# Side-chain swaps in a nanobody against mL49

The target is mL49, a protein of the large mitochondrial ribosomal subunit, from Tuber. Its site combines helices with neighbouring loops.

Target sequence: MLPTTNCYIVQRKIEPLPYFVHRTENNNFPVYQEYKAGGNKLQTRIRRVEGNLQFLRDQIESALRMEKGQVKISSLAGHVIVKGRRRDEIVRFLSDLGF

Starting nanobody: QVQLVESGGGPVEAGGSLRLSCAASGRTSEPGTWAWFRQAPGKEREFLSVLIVKYDSASIADSVKGRFTMSRDPAKITVYLQMNGLKPEDTAVYYCAAYLRYSPSGGSPRRLFFDWGQGTQVTVSS

Here is the predicted structure of the unmutated complex.
């Protein structure tokens, strides 16, 4: 057993995923349901993403069986934007990955 | 702790194919997430692929996309890395990793990790 320090960090210098999603200060997933300006589109935004956003986008498309183009990225903001009302699915997905 | 055993490496000519295996010794249930990495001499360890069992979803790094694929056999608690169109640049030690269910309590980043395997050498001659 590792010492009482956070053993997850010890595993570590090579993250198994080429990105990381940081929880909010209240320890919540940074996943928000939005209604896009112009009326008709629901989308789900993942914030606080570091690293390879393209990989997370592609991973979500594959895992949730979405068509190409239904997940977009904002590289400057560190966001991944998923078409539709998918907050619960994405929260579950991130939880299953251990974020 | 899970013990991971990689196999299937060896010498291969350029353009050839290999299938690597990684078996999780000492487990009665499959890990939830598997990954492959490689490390060439003098280079940093490189991420290659991740497979998330719950979603039956494998994702491959861009550097090898189209040539490498990842699959699993849940009955044997084993994952595979199929490597096609091998190039001398693919020469490296290949490692697998397996991760169990994450417990999110406690605030900081957390994952449950198992040990990496000892690796299997792939040598691609021109």
């Amino acid at each position: 057993m590792l010492p009482t320090t956070n053993c997850y960090i010890v595993q570590r210098k090579i993250e198994p995923l080429p990105y990381f999603v940081h929880r909010t200060e209240n320890n919540n997933f940074p996943v928000y349901q939005e209604y896009k300006a112009g009326g008709n589109k629901l989308q789900t935004r993942i914030r606080r993403v570091e690293g390879n956003l393209q990989f997370l986008r592609d991973q979500i498309e594959s895992a949730l069986r979405m068509e190409k183009g239904q997940v977009k990225i904002s590289s400057l903001a560190g966001h991944v934007i998923v078409k539709g009302r998918r907050r619960d699915e994405i929260v579950r997905f991130l939880s299953d990955l251990g974020f | 702790q899970v013990q991971l055993v990689e196999s299937g490496g060896g010498p291969v000519e350029a353009g050839g194919s290999l299938r690597l295996s990684c078996a999780a010794s000492g487990r009665t249930s499959e890990p939830g997430t598997w990954a492959w990495f490689r490390q060439a001499p003098g280079k940093e360890r490189e991420f290659l692929s991740v497979l998330i069992v719950k979603y039956d979803s494998a994702s491959i790094a861009d550097s090898v996309k189209g040539r490498f694929t990842m699959s699993r056999d849940p009955a044997k608690i084993t994952v595979y890395l199929q490597m096609n169109g091998l190039k001398p640049e693919d020469t490296a030690v290949y490692y697998c990793a397996a991760y169990l269910r994450y417990s999110p309590s406690g605030g900081s980043p957390r994952r449950l990790f198992f040990d990496w395997g000892q690796g299997t050498q792939v040598t691609v001659s021109s």

The target's helices present nonpolar F55, A63, L64, F93 and L97 alongside charged R92 and D96, while its loops add P16, L17, F20 and G98. Numbering is sequential along each chain, not by an antibody scheme.

All contacts and outcomes here are computed from predicted structures and their interfaces, not measured. Each round alters the template, the best binder so far. Residues belong to the binder unless assigned to the target.

## Round 1: Y to T at position 55

This swap makes the modelled interaction much weaker. In CDR2, Y55 rests against target A63, F93 and D96 and hydrogen-bonds with target R65 and D96. Threonine, probably too short to span that surface, yields no reliable pose.

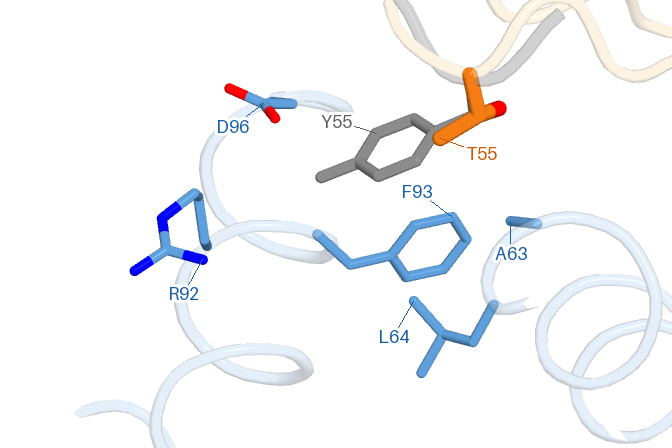
Y to T at position 55 on the earlier pose, with the old side chain gray, the new orange, and target residues including A63, F93 and D96 blue. Only one of the repeated predictions is pictured each time, with dashes for its possible hydrogen bonds; the description keeps to bonds found in a majority of the models.

## Round 2: Y to V at position 102, R to N at position 110

The pair is about level by the score, so the template stays. In CDR3, neither residue at 102 makes steady contact, and R110 only grazes target G98. Losing that touch, along with R111's packing on target P16, appears to cost little.

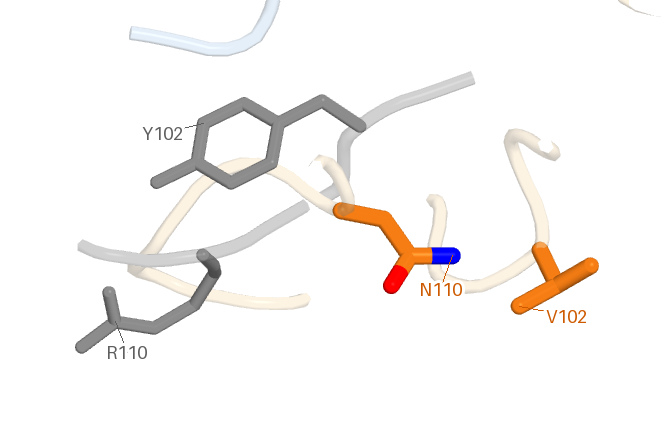
Y to V at position 102 and R to N at position 110, overlaid on the new pose, with no target residue near enough to draw.

## Round 3: K to R at position 54

The variant is superior by the score and becomes the template. Both side chains form a salt bridge with target D96, but arginine also lies against target R92. Their flat guanidinium groups can stack despite like charge, which may help here.

The pose shifts too: T33 and R101 gain hydrogen bonds to the target backbone at D96 and S95, respectively, while Y55 lets go of target D96.

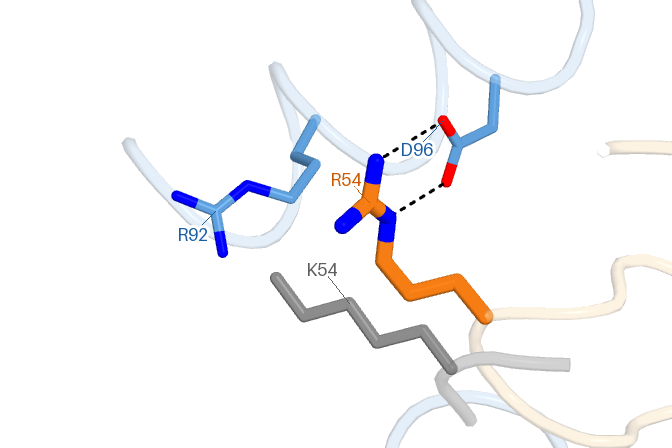
K to R at position 54, beside target R92 and D96.

## Round 4: Y to R at position 55, D to Y at position 56

This design is far less likely to bind, by the model. In the template, Y55 covers target A63 and F93, whereas D56 merely brushes target R65. The variant cannot be placed confidently. Losing the ring at 55 is the likelier cause, though the swaps are not separated.

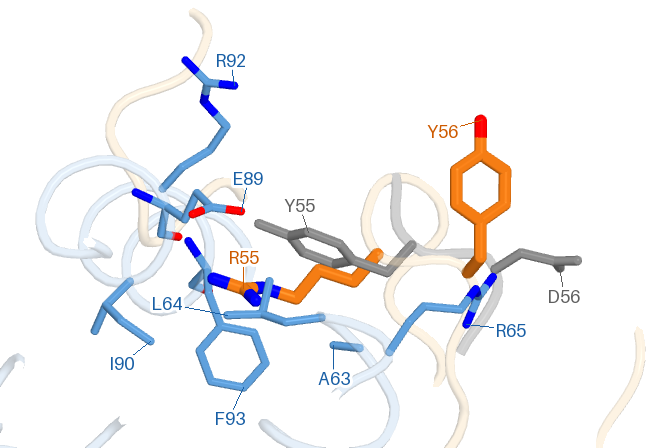
Y to R at position 55 and D to Y at position 56, on the earlier pose near target A63, R65 and F93.

## Round 5: F to I at position 113

Predicted affinity is essentially unchanged, and the template is kept. F113 touches target L2 and P3; isoleucine, in a shifted pose, finds no steady partner. That contact with the target's N-terminus seems dispensable.

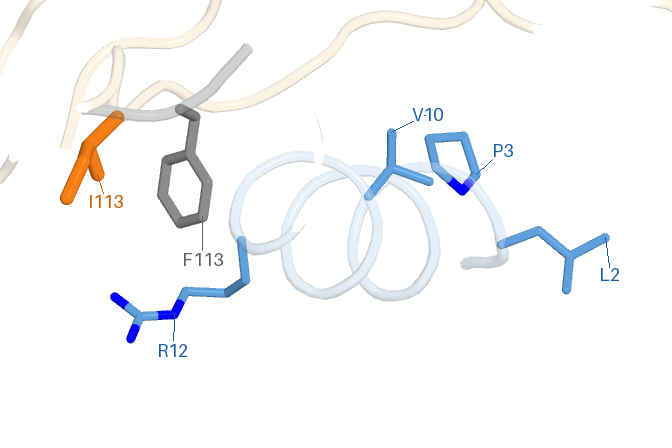
F to I at position 113, with target L2, P3, V10 and R12.

## Round 6: R to P at position 54, Y to V at position 55

The result is far inferior by the score. Proline cannot replace the salt bridge to target D96, valine offers target A63 and F93 less surface, and no dependable pose emerges. Either loss could be responsible.

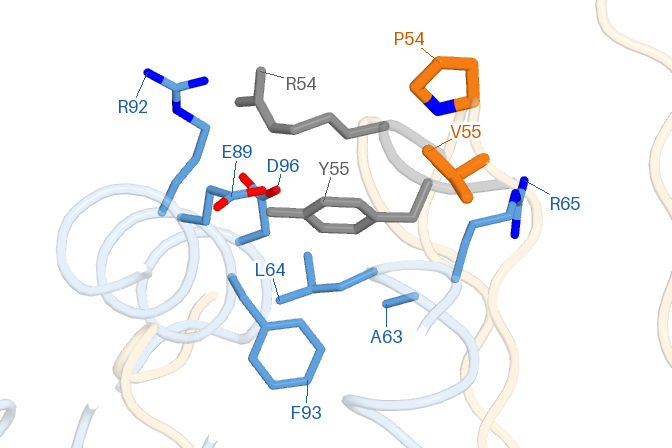
R to P at position 54 and Y to V at position 55, on the earlier pose near target A63, R92, F93 and D96.

## Round 7: R to L at position 54, L to I at position 112

Together these swaps are expected to reduce affinity sharply. Uncharged L54 loses the salt bridge and hardly reaches target R92 or D96, while I112 gives up leucine's contact with target G98. As the pose moves, T33 and I52 also release target D96. The looser hold on that aspartate plausibly explains the drop.

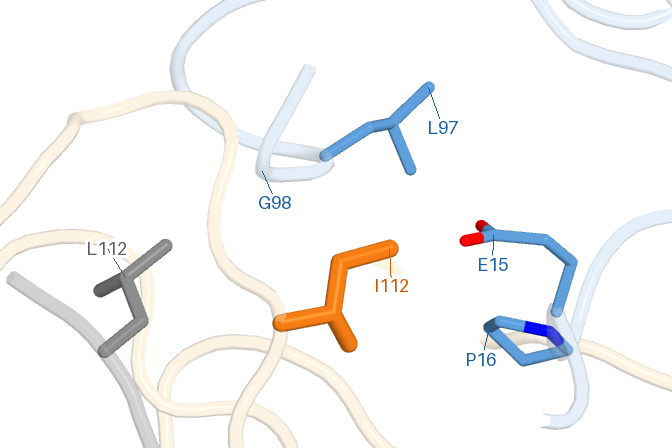
L to I at position 112, overlaid on the new pose near target E15, P16, L97 and G98.

## Round 8: T to S at position 33, L to P at position 112

The modelled interaction gets stronger, and both swaps enter the template. In CDR1, serine preserves threonine's hydrogen bond to the backbone of target D96. Proline drops the contact with target G98, and in the shifted pose V50 regains target F55 while R101 loses its bond to target S95. These mixed changes do not clearly explain the gain.

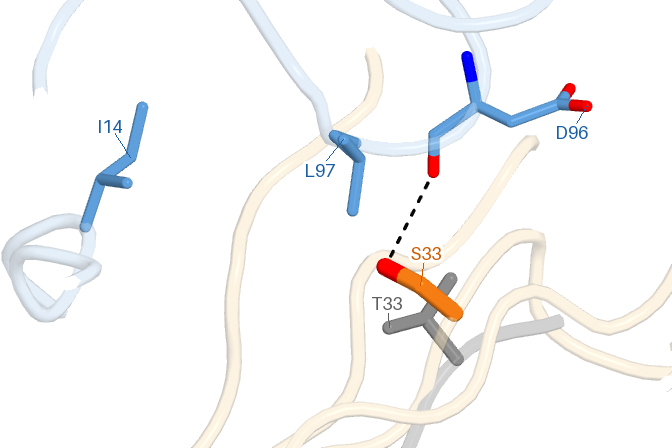
T to S at position 33, with target I14, D96 and L97.

## Round 9: R to K at position 54

Returning to lysine makes binding much less likely, by the model. The salt bridge to target D96 survives, but packing against target R92 disappears, and S33 and I52 lose their contacts with target D96. As in round 3, positive charge alone seems not to account for arginine's advantage.

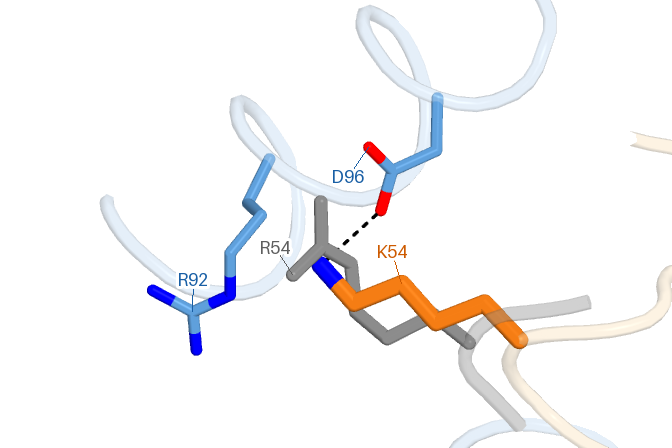
R to K at position 54, beside target R92 and D96.

## Round 10: S to R at position 59

This variant is inferior by the score. Arginine retains serine's contact with target F55, reaches target Q59 and forms a salt bridge with target D58. P112 also gains contacts as the pose shifts. The decline has no evident explanation here, a reminder that extra contacts need not improve a design.

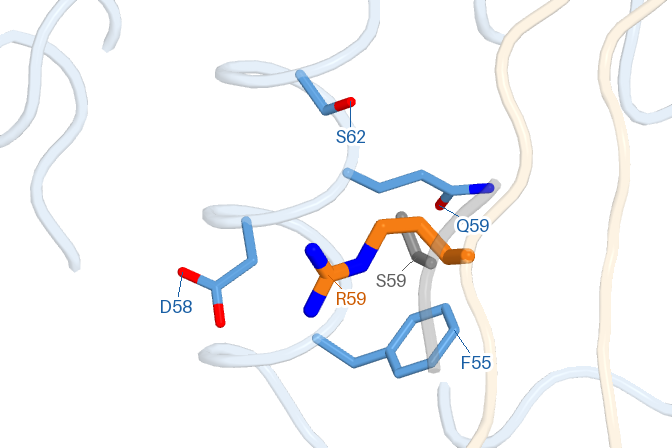
S to R at position 59, with target F55, D58, Q59 and S62.

## Round 11: R to K at position 54, S to Y at position 57

The modelled interaction becomes far weaker. Small S57 hydrogen-bonds to target S62 and sits against target A63, whereas the variant has no trustworthy pose. Tyrosine may crowd that spot, but lysine at 54 is already very costly alone.

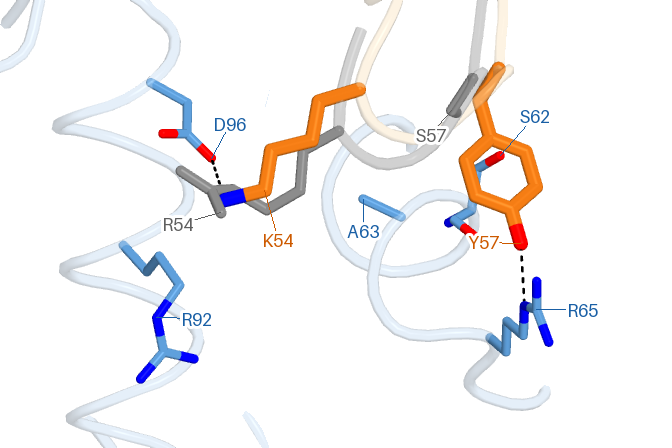
R to K at position 54 and S to Y at position 57, with target S62, A63, R92 and D96.

## Round 12: Y to K at position 55

The swap is expected to reduce affinity. Tyrosine contacts target A63, L64 and F93; lysine keeps only the first, perhaps because a slender chain covers less than a ring. New contacts in the shifted pose, including a salt bridge from R111 to target E15, do not compensate.

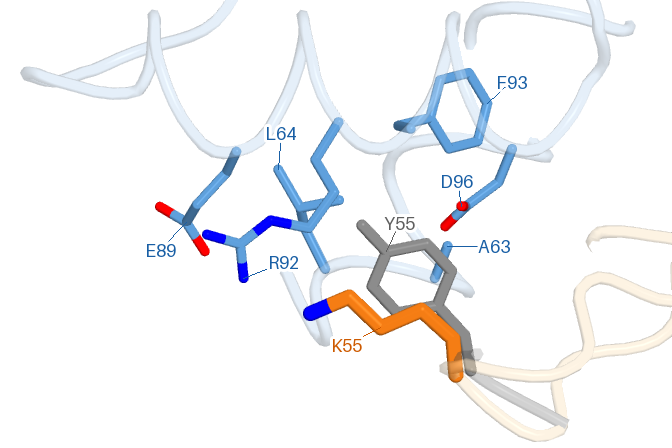
Y to K at position 55, near target A63, L64 and F93.

## Round 13: Y to V at position 55, Y to K at position 99

By the score, this pair is greatly inferior. It removes one ring from target A63, L64 and F93 and another from target L97 and G98, leaving the binder's placement uncertain. Given the sensitivity of position 55, the cost at 99 cannot be judged.

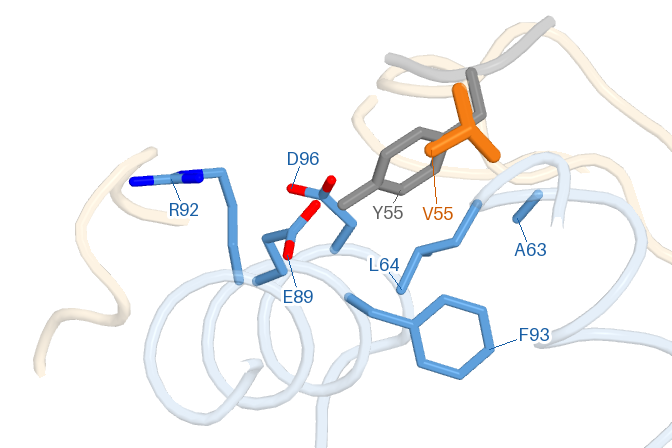
Y to V at position 55, on the earlier pose near target A63, L64 and F93.

## Round 14: S to G at position 33

The glycine variant is less likely to bind, by the model. Serine's hydrogen bond to the backbone of target D96 gives way to a glancing touch. Y99 and P112 gain packing as the pose shifts, so the decline suggests that the hydroxyl matters.

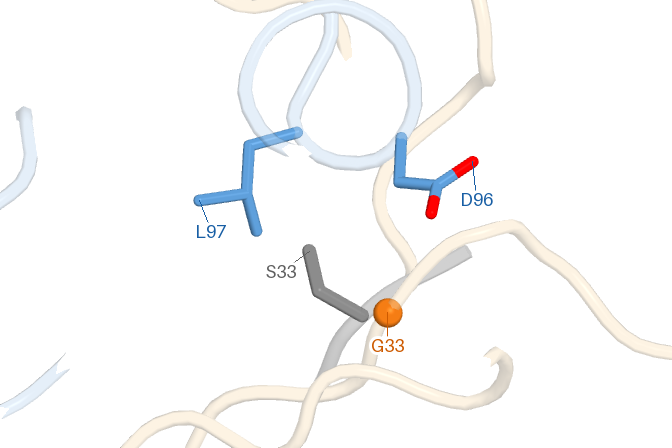
S to G at position 33, beside target D96 and L97.

## Round 15: S to D at position 33, S to N at position 59

These swaps are expected to reduce affinity greatly. The serines engage target D96 and F55, respectively, and without them no convincing pose appears. Aspartate's side chain lacks a hydrogen-bond donor and may repel target D96, although asparagine could also contribute.

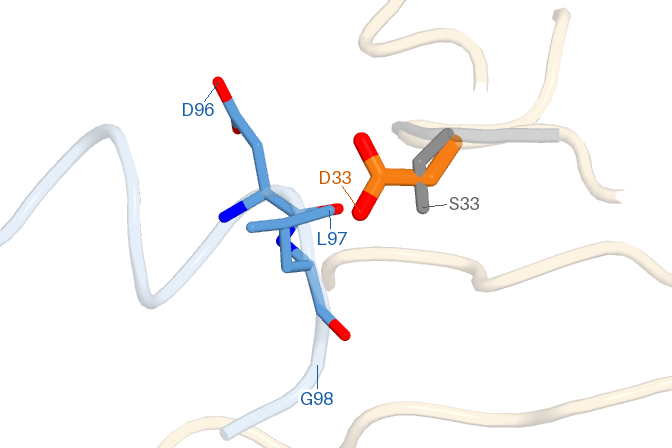
S to D at position 33, on the earlier pose near target D96, L97 and G98.

## Round 16: G to T at position 32, F to N at position 114

This design is more likely to bind, by the model, and becomes the template. Where glycine only skims target D96, threonine packs against it and hydrogen-bonds to its backbone. N114 gives up a faint contact with target R12.

In the new pose, R111 engages target F20 and G98 and P112 meets target L17, while R54 loses packing on target D96 but keeps the salt bridge. T32 is a plausible contributor, but neither swap is tested alone.

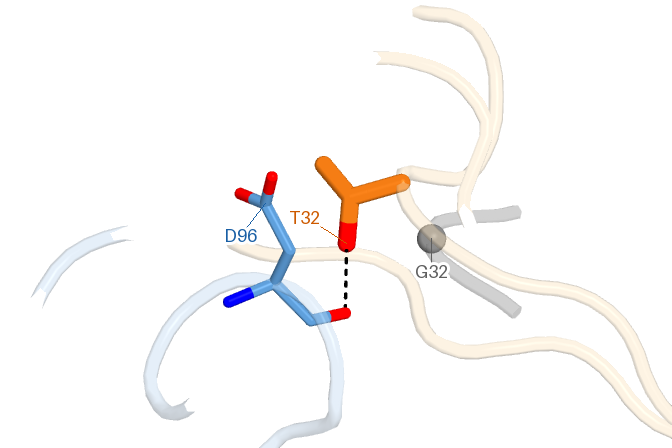
G to T at position 32, beside target D96.

## Round 17: T to S at position 32, S to Q at position 108

The modelled interaction stays about as strong, and the template stands. S32 still lies against target D96 but lacks the hydrogen bond, and neither residue at 108 makes lasting contact. S33 leaves target L97 as R54 regains packing on target D96. The bond from 32 may be dispensable or compensated.

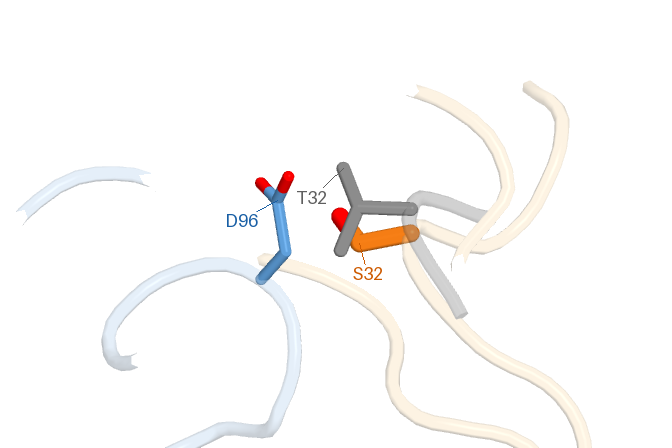
T to S at position 32, beside target D96.

## The resulting design

The best design is that of round 16, far superior to the start by the score. It carries T32, S33, R54, P112 and N114, and its interface is confidently predicted.

Final sequence: QVQLVESGGGPVEAGGSLRLSCAASGRTSEPTSWAWFRQAPGKEREFLSVLIVRYDSASIADSVKGRFTMSRDPAKITVYLQMNGLKPEDTAVYYCAAYLRYSPSGGSPRRPFNDWGQGTQVTVSS

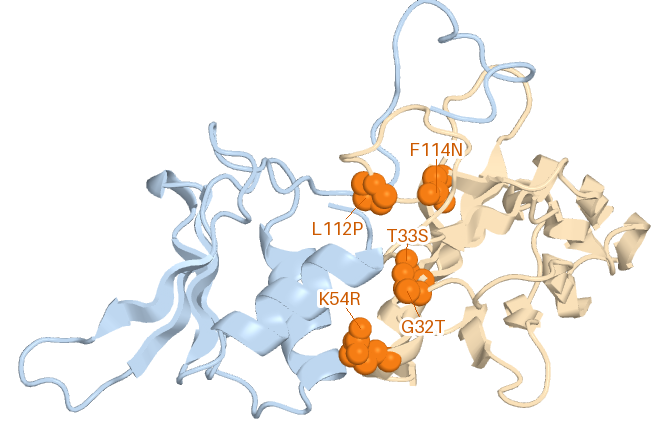
The final complex, with the target pale blue, the binder pale orange and side chains that differ from the start as orange spheres.

## What this target wants

The predictions favor a binder that surrounds target D96. Arginine at 54 pairs with its charge while resting against target R92, and a small hydroxyl residue at 33 bonds to its backbone. Threonine or serine at 32 adds packing. Over target A63, L64 and F93, tyrosine at 55 fares better than every replacement tried.

With less direct evidence, the models support serines at 57 and 59 and tyrosine at 99. R111, P112 and F113 cover the target's loops, though isoleucine at 113 is tolerated in an earlier pose. Positions 102 and 108 appear permissive.

The predictions argue against lysine or nonpolar residues at 54, small or positively charged residues at 55, loss of the hydroxyl at 33, and arginine at 59, even when a swap brings new contacts.